# Mutating a minibinder against a fish phosphatase

The target is dual specificity protein phosphatase 18-like, from Nototheniidae: MAVSQITPSLFLGGAEAALNAPLLSMKGVTLVVNATLSHAGPTLQGVEFVRIPVPDLPCARLGDHFDRVADRIHGNRAGSTLVHCVAGKSRSPALVMAYLMRYRAVTLRQAHRWVISR

The starting minibinder is: QEMSAEEAYKFLKNELKELLKKTSDKELRREAADYLMLIEVIAKEGFDEEKLKEFEEIKENVEKVRKKVEEKLAQ

Here is the predicted structure of the unmutated complex.
Amino acid sequence: MAVSQITPSLFLGGAEAALNAPLLSMKGVTLVVNATLSHAGPTLQGVEFVRIPVPDLPCARLGDHFDRVADRIHGNRAGSTLVHCVAGKSRSPALVMAYLMRYRAVTLRQAHRWVISR
Amino acid sequence: QEMSAEEAYKFLKNELKELLKKTSDKELRREAADYLMLIEVIAKEGFDEEKLKEFEEIKENVEKVRKKVEEKLAQ
């Protein structure tokens, strides 16, 4: 139910985390990346919401979004970022791993270990 | 054979902490803090020759951060 902290400024979670305004405020979240198809995005002052409407399928187009999402995470200077999907187990971990590979120069295996250790 | 994996980890940890003390640049602080968290993740799995290689790779990336910090301080 809680968010996983992947870096000091980057969090991973499910839809429950994205709906928890006190949690987002306490963690200083200013960017929410939503990797779900269904949607009731919260409206919060000072928080930017980005939608990546990708189904949870093996051949999904999630990879088409890797670079753009990684750039948005990297460019968020205002605060912390939450990346979420429904359960926080597939789409959001993959997006976070792509960011780590792109901006922290780690391999896929290293990125996966980083994410699952948290 | 200069360092053990544990010695490399301790060197990196100290270097990253020193970088965080030296710079107020938000992006450089973020990068240093991220590497600090990464070396802790690796260290939890123990110290062996594979971990030494990972720390040596991270050392190269941390050296790039250190050079950027020094450049900013010289301005």

All structures and binding effects described here come from computation, not from measurement.

1. What does E31A, in the binder's second helix, do to the starting design? Computed binding goes down sharply. E31 lies against the target's R104, and with alanine there the binder has no reliable predicted placement. Alanine gives up both reach and negative charge, either of which could matter beside an arginine. The starting design remains the baseline.

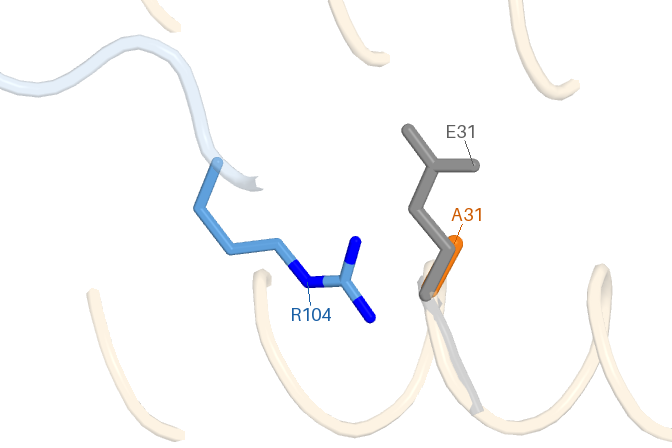
E31A beside the target's R104, laid onto the earlier pose, with the old side chain in gray, the new one in orange and target residues in blue. In every panel, a dashed line is a polar contact in that particular model; the text goes by what most predictions agree on, which may be fewer bonds.

2. How do R30S and V41I in helix 2 fare together with K51E in helix 3? They are predicted to destabilize the complex greatly, and are dropped. In the baseline, the binder's R30 hydrogen-bonds to the backbone of target N76, V41 rests against target R113 and W114, and K51 sits near the like-charged R113. The variant's position is too uncertain to read new contacts. Serine may be too short for R30's bond, but this step cannot single out one mutation.

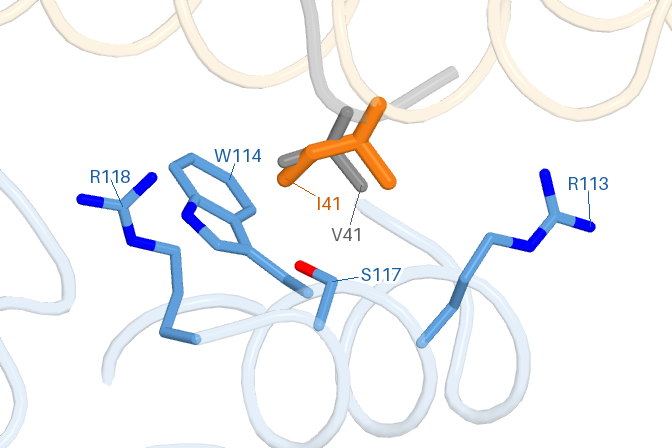
V41I with the target's R113, W114, S117 and R118.

3. What happens with D34S, in the middle of helix 2? Computed binding falls steeply, so the baseline stands. The binder's D34 nestles against target T7 and R104 and forms a salt bridge with that arginine. Serine is polar but uncharged, and the lost bridge may be why no convincing complex emerges.

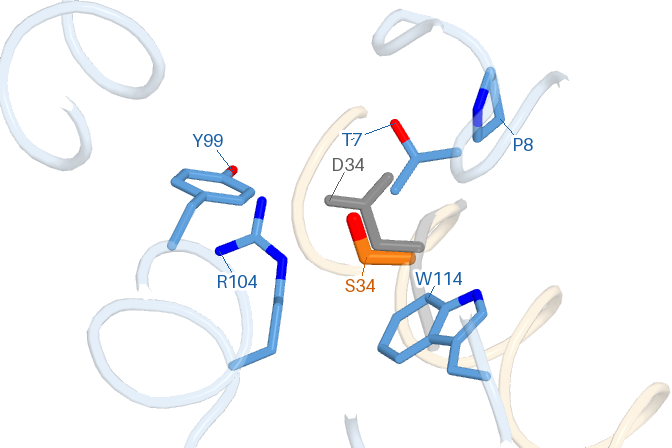
D34S laid onto the earlier pose, among the target's T7, P8, Y99, R104 and W114.

4. And E54A, in helix 3? It is predicted to destabilize the complex severely and is set aside. The binder's E54 hydrogen-bonds to target Q110 and pairs with the charge of R113. A methyl group can do neither, which plausibly explains why the variant finds no dependable fit.

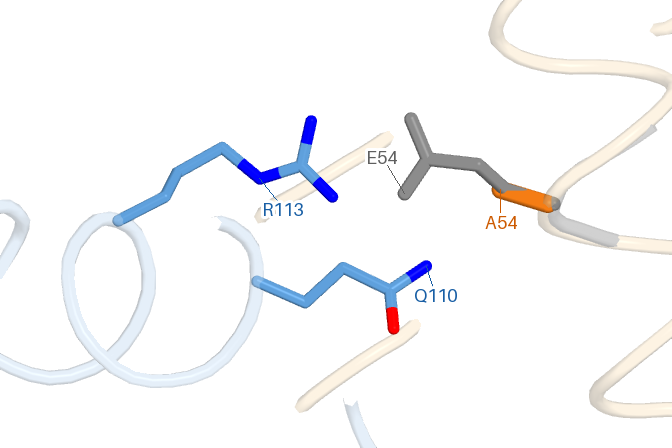
E54A laid onto the earlier pose, near the target's Q110 and R113.

5. What about D34L, a hydrophobic side chain on helix 2? Computed binding goes far down, and aspartate stays. Leucine could in principle cover target T7 and R104, but it cannot form a salt bridge, and the binder's placement becomes uncertain. With both a small polar and a larger nonpolar replacement losing, the charge looks like the important feature.

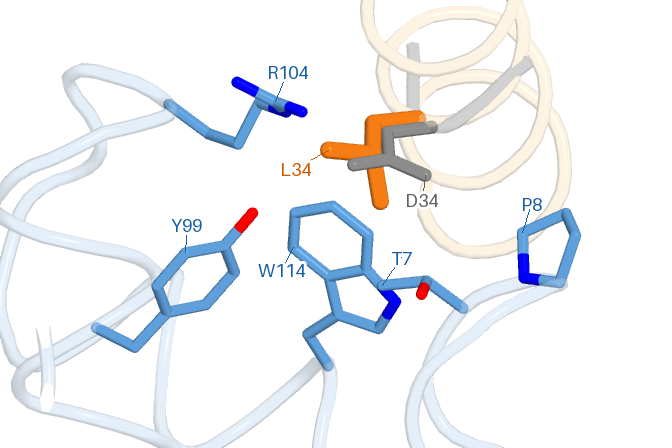
D34L laid onto the earlier pose, with the target's T7, P8, Y99, R104 and W114.

6. What does L38F do, one turn further along helix 2? Computed binding goes up. Leucine touches target W114, and phenylalanine keeps that contact while also reaching Q110. A broad aromatic ring probably covers the surface around the tryptophan more fully. Elsewhere, the binder's D34 now meets W114, and its E50 gains a salt bridge to target R113. L38F enters the baseline.

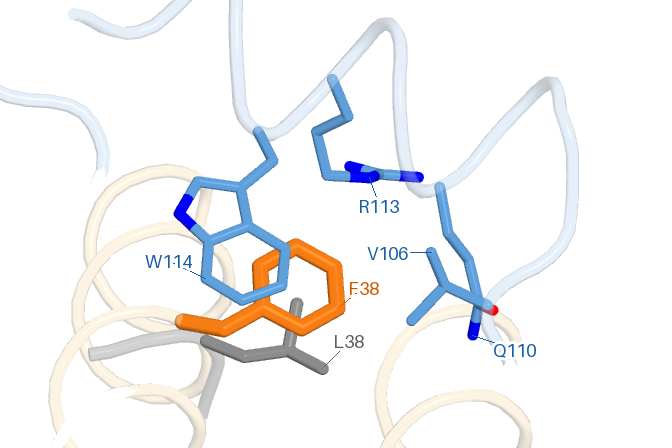
L38F with the target's V106, Q110, R113 and W114.

7. How does E31A behave with F38 in place? The mutation is predicted to destabilize the complex strongly and is not kept. This time the contacts can be read: alanine only grazes target R104, where glutamate lay against it, and the binder's V41 loses a contact with target S117. The effect therefore seems to extend along the helix.

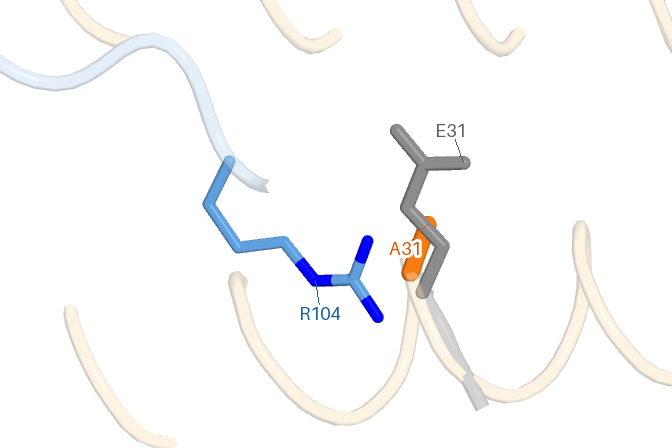
E31A next to the target's R104.

8. What follows from A33I, also in helix 2? Computed binding drops a long way, leaving the baseline unchanged. The binder's A33 has only a glancing contact with target P8, and the isoleucine variant cannot be placed with confidence. A bulky, branched hydrophobic group may fit poorly here, though so faint a contact explains little.

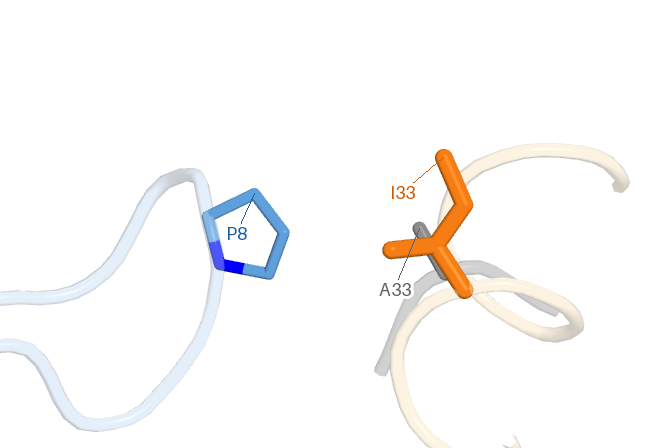
A33I beside the target's P8.

9. How does the helix 2 pair R30N and F38K fare? It is predicted to destabilize the complex heavily, and both are discarded. The binder's R30 bonds to the backbone of target N76, despite sitting near the positive R77 and R104, while F38 covers Q110 and W114. No trustworthy arrangement is found for the variant. Asparagine shortens the reach, and lysine swaps a ring for a positive charge near several target arginines; either could be responsible.

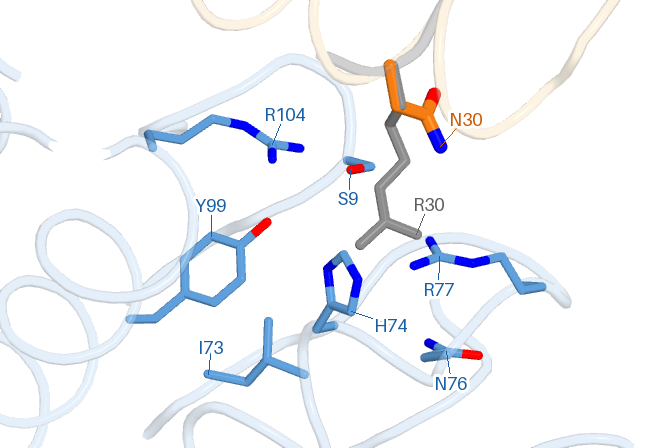
R30N laid onto the earlier pose, with target residues including H74, N76, R77 and R104.

10. What about V41I in helix 2 with E54D in helix 3? Together they are predicted to stabilize the complex. Valine touches target R113, W114 and S117, whereas isoleucine rests on W114 alone. Aspartate keeps glutamate's salt bridges to target R109 and R113, and trades close packing against R113 for a hydrogen bond to Q110. The binder's M37 also reaches target R118, and its N61 bonds to the backbone of R104. The helices may be seated better, though neither mutation can take the credit alone. Both join the baseline.

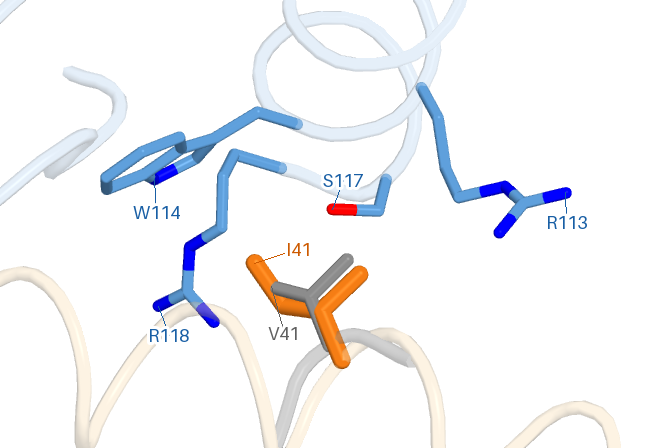
V41I among the target's R113, W114, S117 and R118.

11. What does M37F change on helix 2? Computed binding stays about level, so methionine remains. Both side chains lie over target Q5, I6 and T7, but the ring touches P8 in place of R118. The binder's R30 gains a hydrogen bond to the backbone of target H74, while I41 leaves W114 and K44 comes near the like-charged R118. These gains and losses appear to cancel.

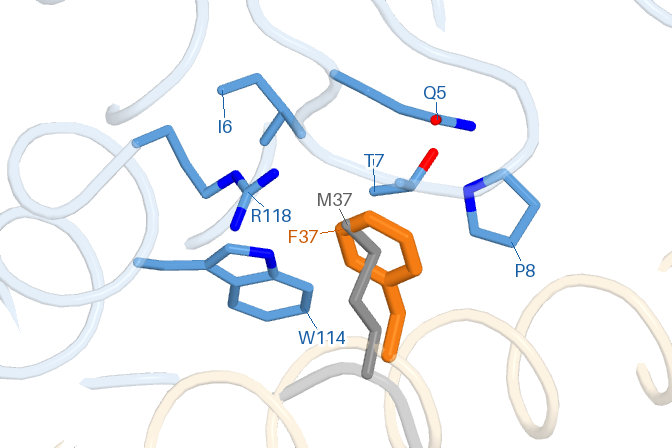
M37F with the target's Q5, I6, T7, P8, W114 and R118.

12. What is the effect of E31A now that the baseline carries I41 and D54? Computed binding again goes down sharply, and glutamate is retained. The binder's contact with target R104 dwindles to a light brush, with no other contact changing. As a lone mutation, E31A has now been costly in three different backgrounds.

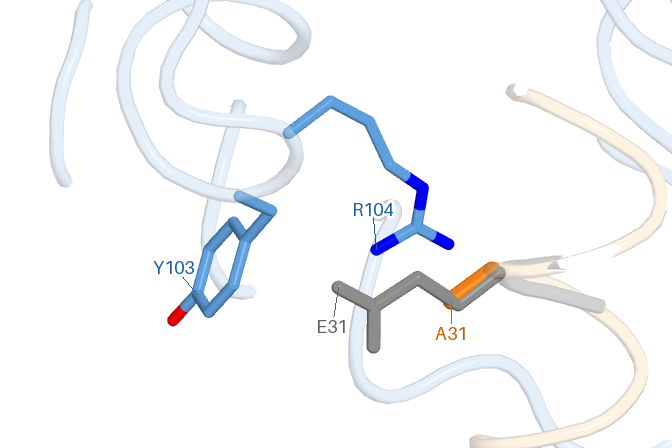
E31A near the target's Y103 and R104.

13. What comes of combining Y35F, M37R and I41V, all in helix 2? The trio is predicted to destabilize the complex greatly and is not adopted. The binder's Y35 lies along target R104 and hydrogen-bonds to its backbone, M37 covers Q5 to T7 and R118, and I41 meets W114. The variant has no well-defined position. Phenylalanine lacks tyrosine's hydroxyl, and arginine would bring positive charge toward R118. Both are likelier causes than valine, which earlier baselines carried, but nothing here separates them.

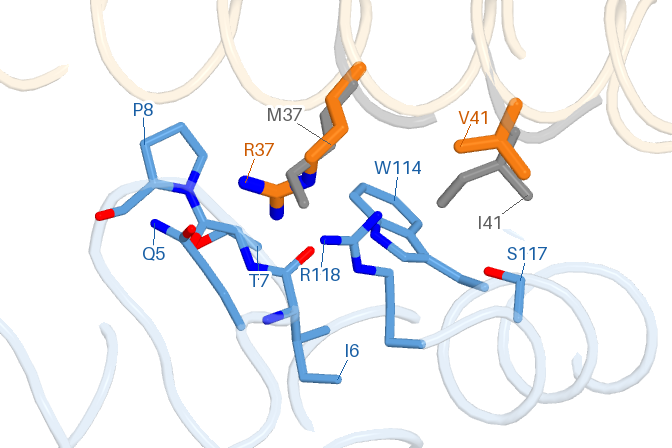
M37R and I41V laid onto the earlier pose, with target residues including Q5, T7, W114 and R118.

14. How do E31A and M37F in helix 2 combine with K51A in helix 3? Computed binding goes up, and all three enter the baseline. A31 hardly reaches target R104, and F37 again covers Q5 through P8. Position 51 only skims target R113, before and after. The binder's R30 bonds to the backbone of H74 but nears the positive R104, and I42 gains contact with R113. Meanwhile, I41 leaves W114, E45 packs less closely against R113, and E50 loses its salt bridge there.
Removing lysine's charge near R113 may help. However, K51A is not tested alone, and the contacts do not explain why E31A is now tolerated.

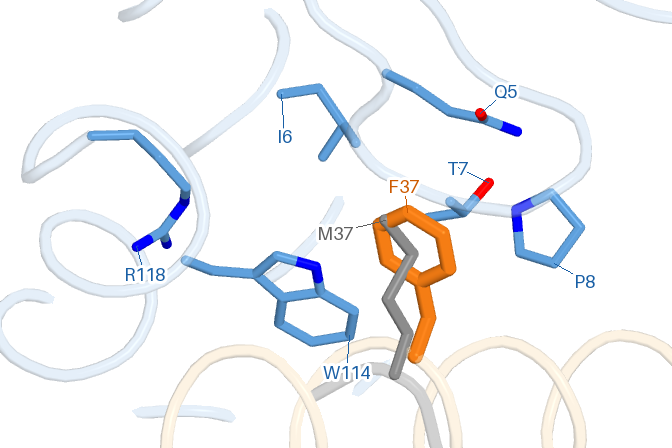
M37F over the target's Q5, I6, T7 and P8, with W114 and R118 also drawn.

15. What do A33F in helix 2 and E50V in helix 3 do together? Computed binding plunges, and the baseline holds. The binder's A33 just brushes target P8, and E50 is at the fringe of R109 and R113. The variant's placement is unreliable. Hydrophobic bulk at 33 would echo step 8, but losing an acid near the arginines could matter as well.

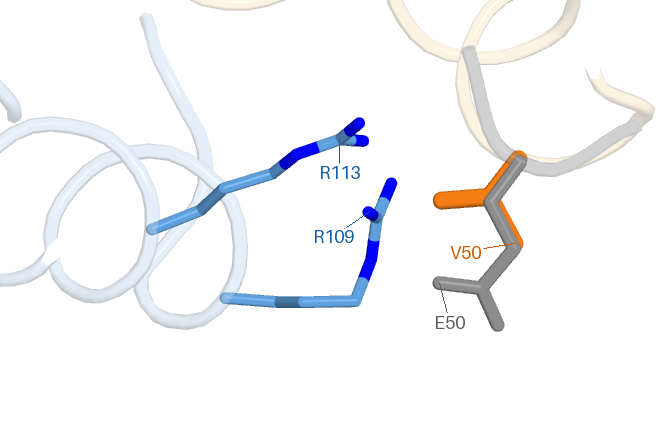
E50V near the target's R109 and R113.

16. How about A31L in helix 2 with K53Q and E57I in helix 3? The set is predicted to destabilize the complex and is left out. Leucine restores contact with target R104, and glutamine removes a positive charge near R109 without making a lasting contact. Isoleucine touches target Q110 but gives up glutamate's hydrogen bond to it and salt bridge to R109. The binder's E50, D54 and N61 gain contacts with target R109, Q110 and the A105 backbone, respectively, while R30 loses its bond to H74. The lost polar interactions may outweigh the added packing.

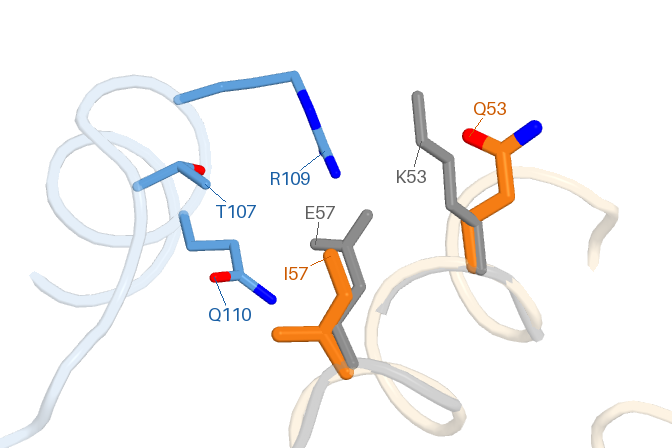
E57I and K53Q with the target's T107, R109 and Q110.

17. What does A33E do in helix 2? Computed binding is essentially unchanged, and alanine stays. Like alanine, glutamate makes only marginal contact with target P8. Since this larger residue is tolerated, size alone probably does not explain the isoleucine result; a flexible, polar side chain may simply turn toward solvent.

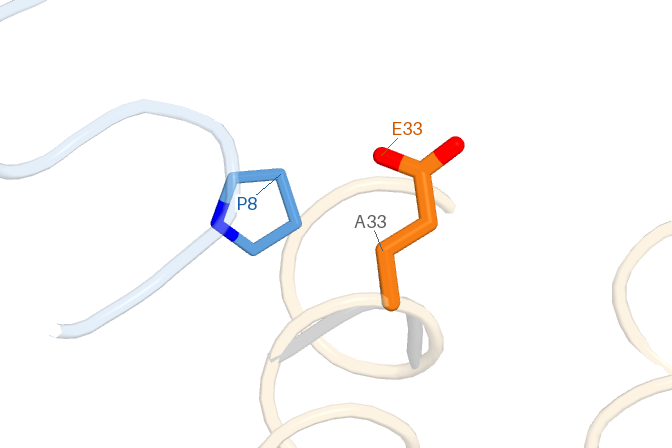
A33E beside the target's P8.

The best design overall comes from step 14 and carries E31A, M37F, L38F, V41I, K51A and E54D. Its computed binding is far above that of the starting design, and its interface is predicted with confidence.

Its sequence is: QEMSAEEAYKFLKNELKELLKKTSDKELRRAAADYLFFIEIIAKEGFDEEALKDFEEIKENVEKVRKKVEEKLAQ

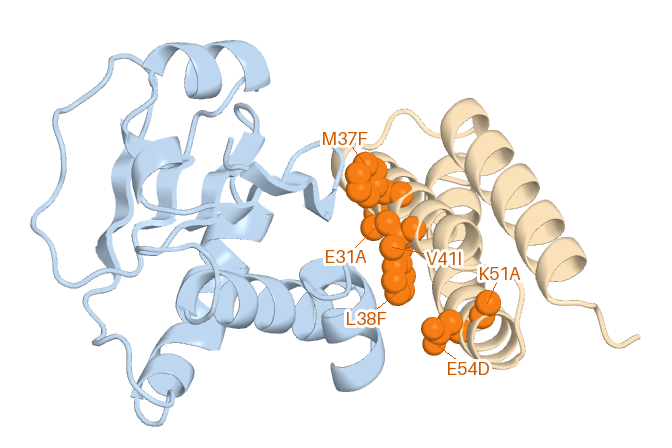
The final complex, with the target in pale blue, the binder in pale orange and side chains that differ from the start as orange spheres.

What does this target want from a binder? The predictions favor acidic side chains facing its arginines. The clearest cases are binder D34 against target R104, and an acid at binder position 54 against R109, Q110 and R113. The binder's E27, E45 and E57 add modelled salt bridges to target R77, R113 and R109, respectively.

Alongside these charges, the predictions favor hydrophobic cover: phenylalanine at binder position 38 over target Q110 and W114, and methionine or phenylalanine at 37 over the Q5 to T7 strand. The binder's I41 and I42 rest against target R118 and R113. Its R30, Y35 and N61 supply hydrogen bonds to the target's backbone, though none is tested by a lone mutation.

The predictions argue against neutralizing binder positions 34 or 54 and against bulky hydrophobic residues at 33. Less certainly, they disfavor positive charges at 37 and 38. Position 31 depends on context: alanine is favored only in company with F37 and A51, and is costly whenever it is introduced alone.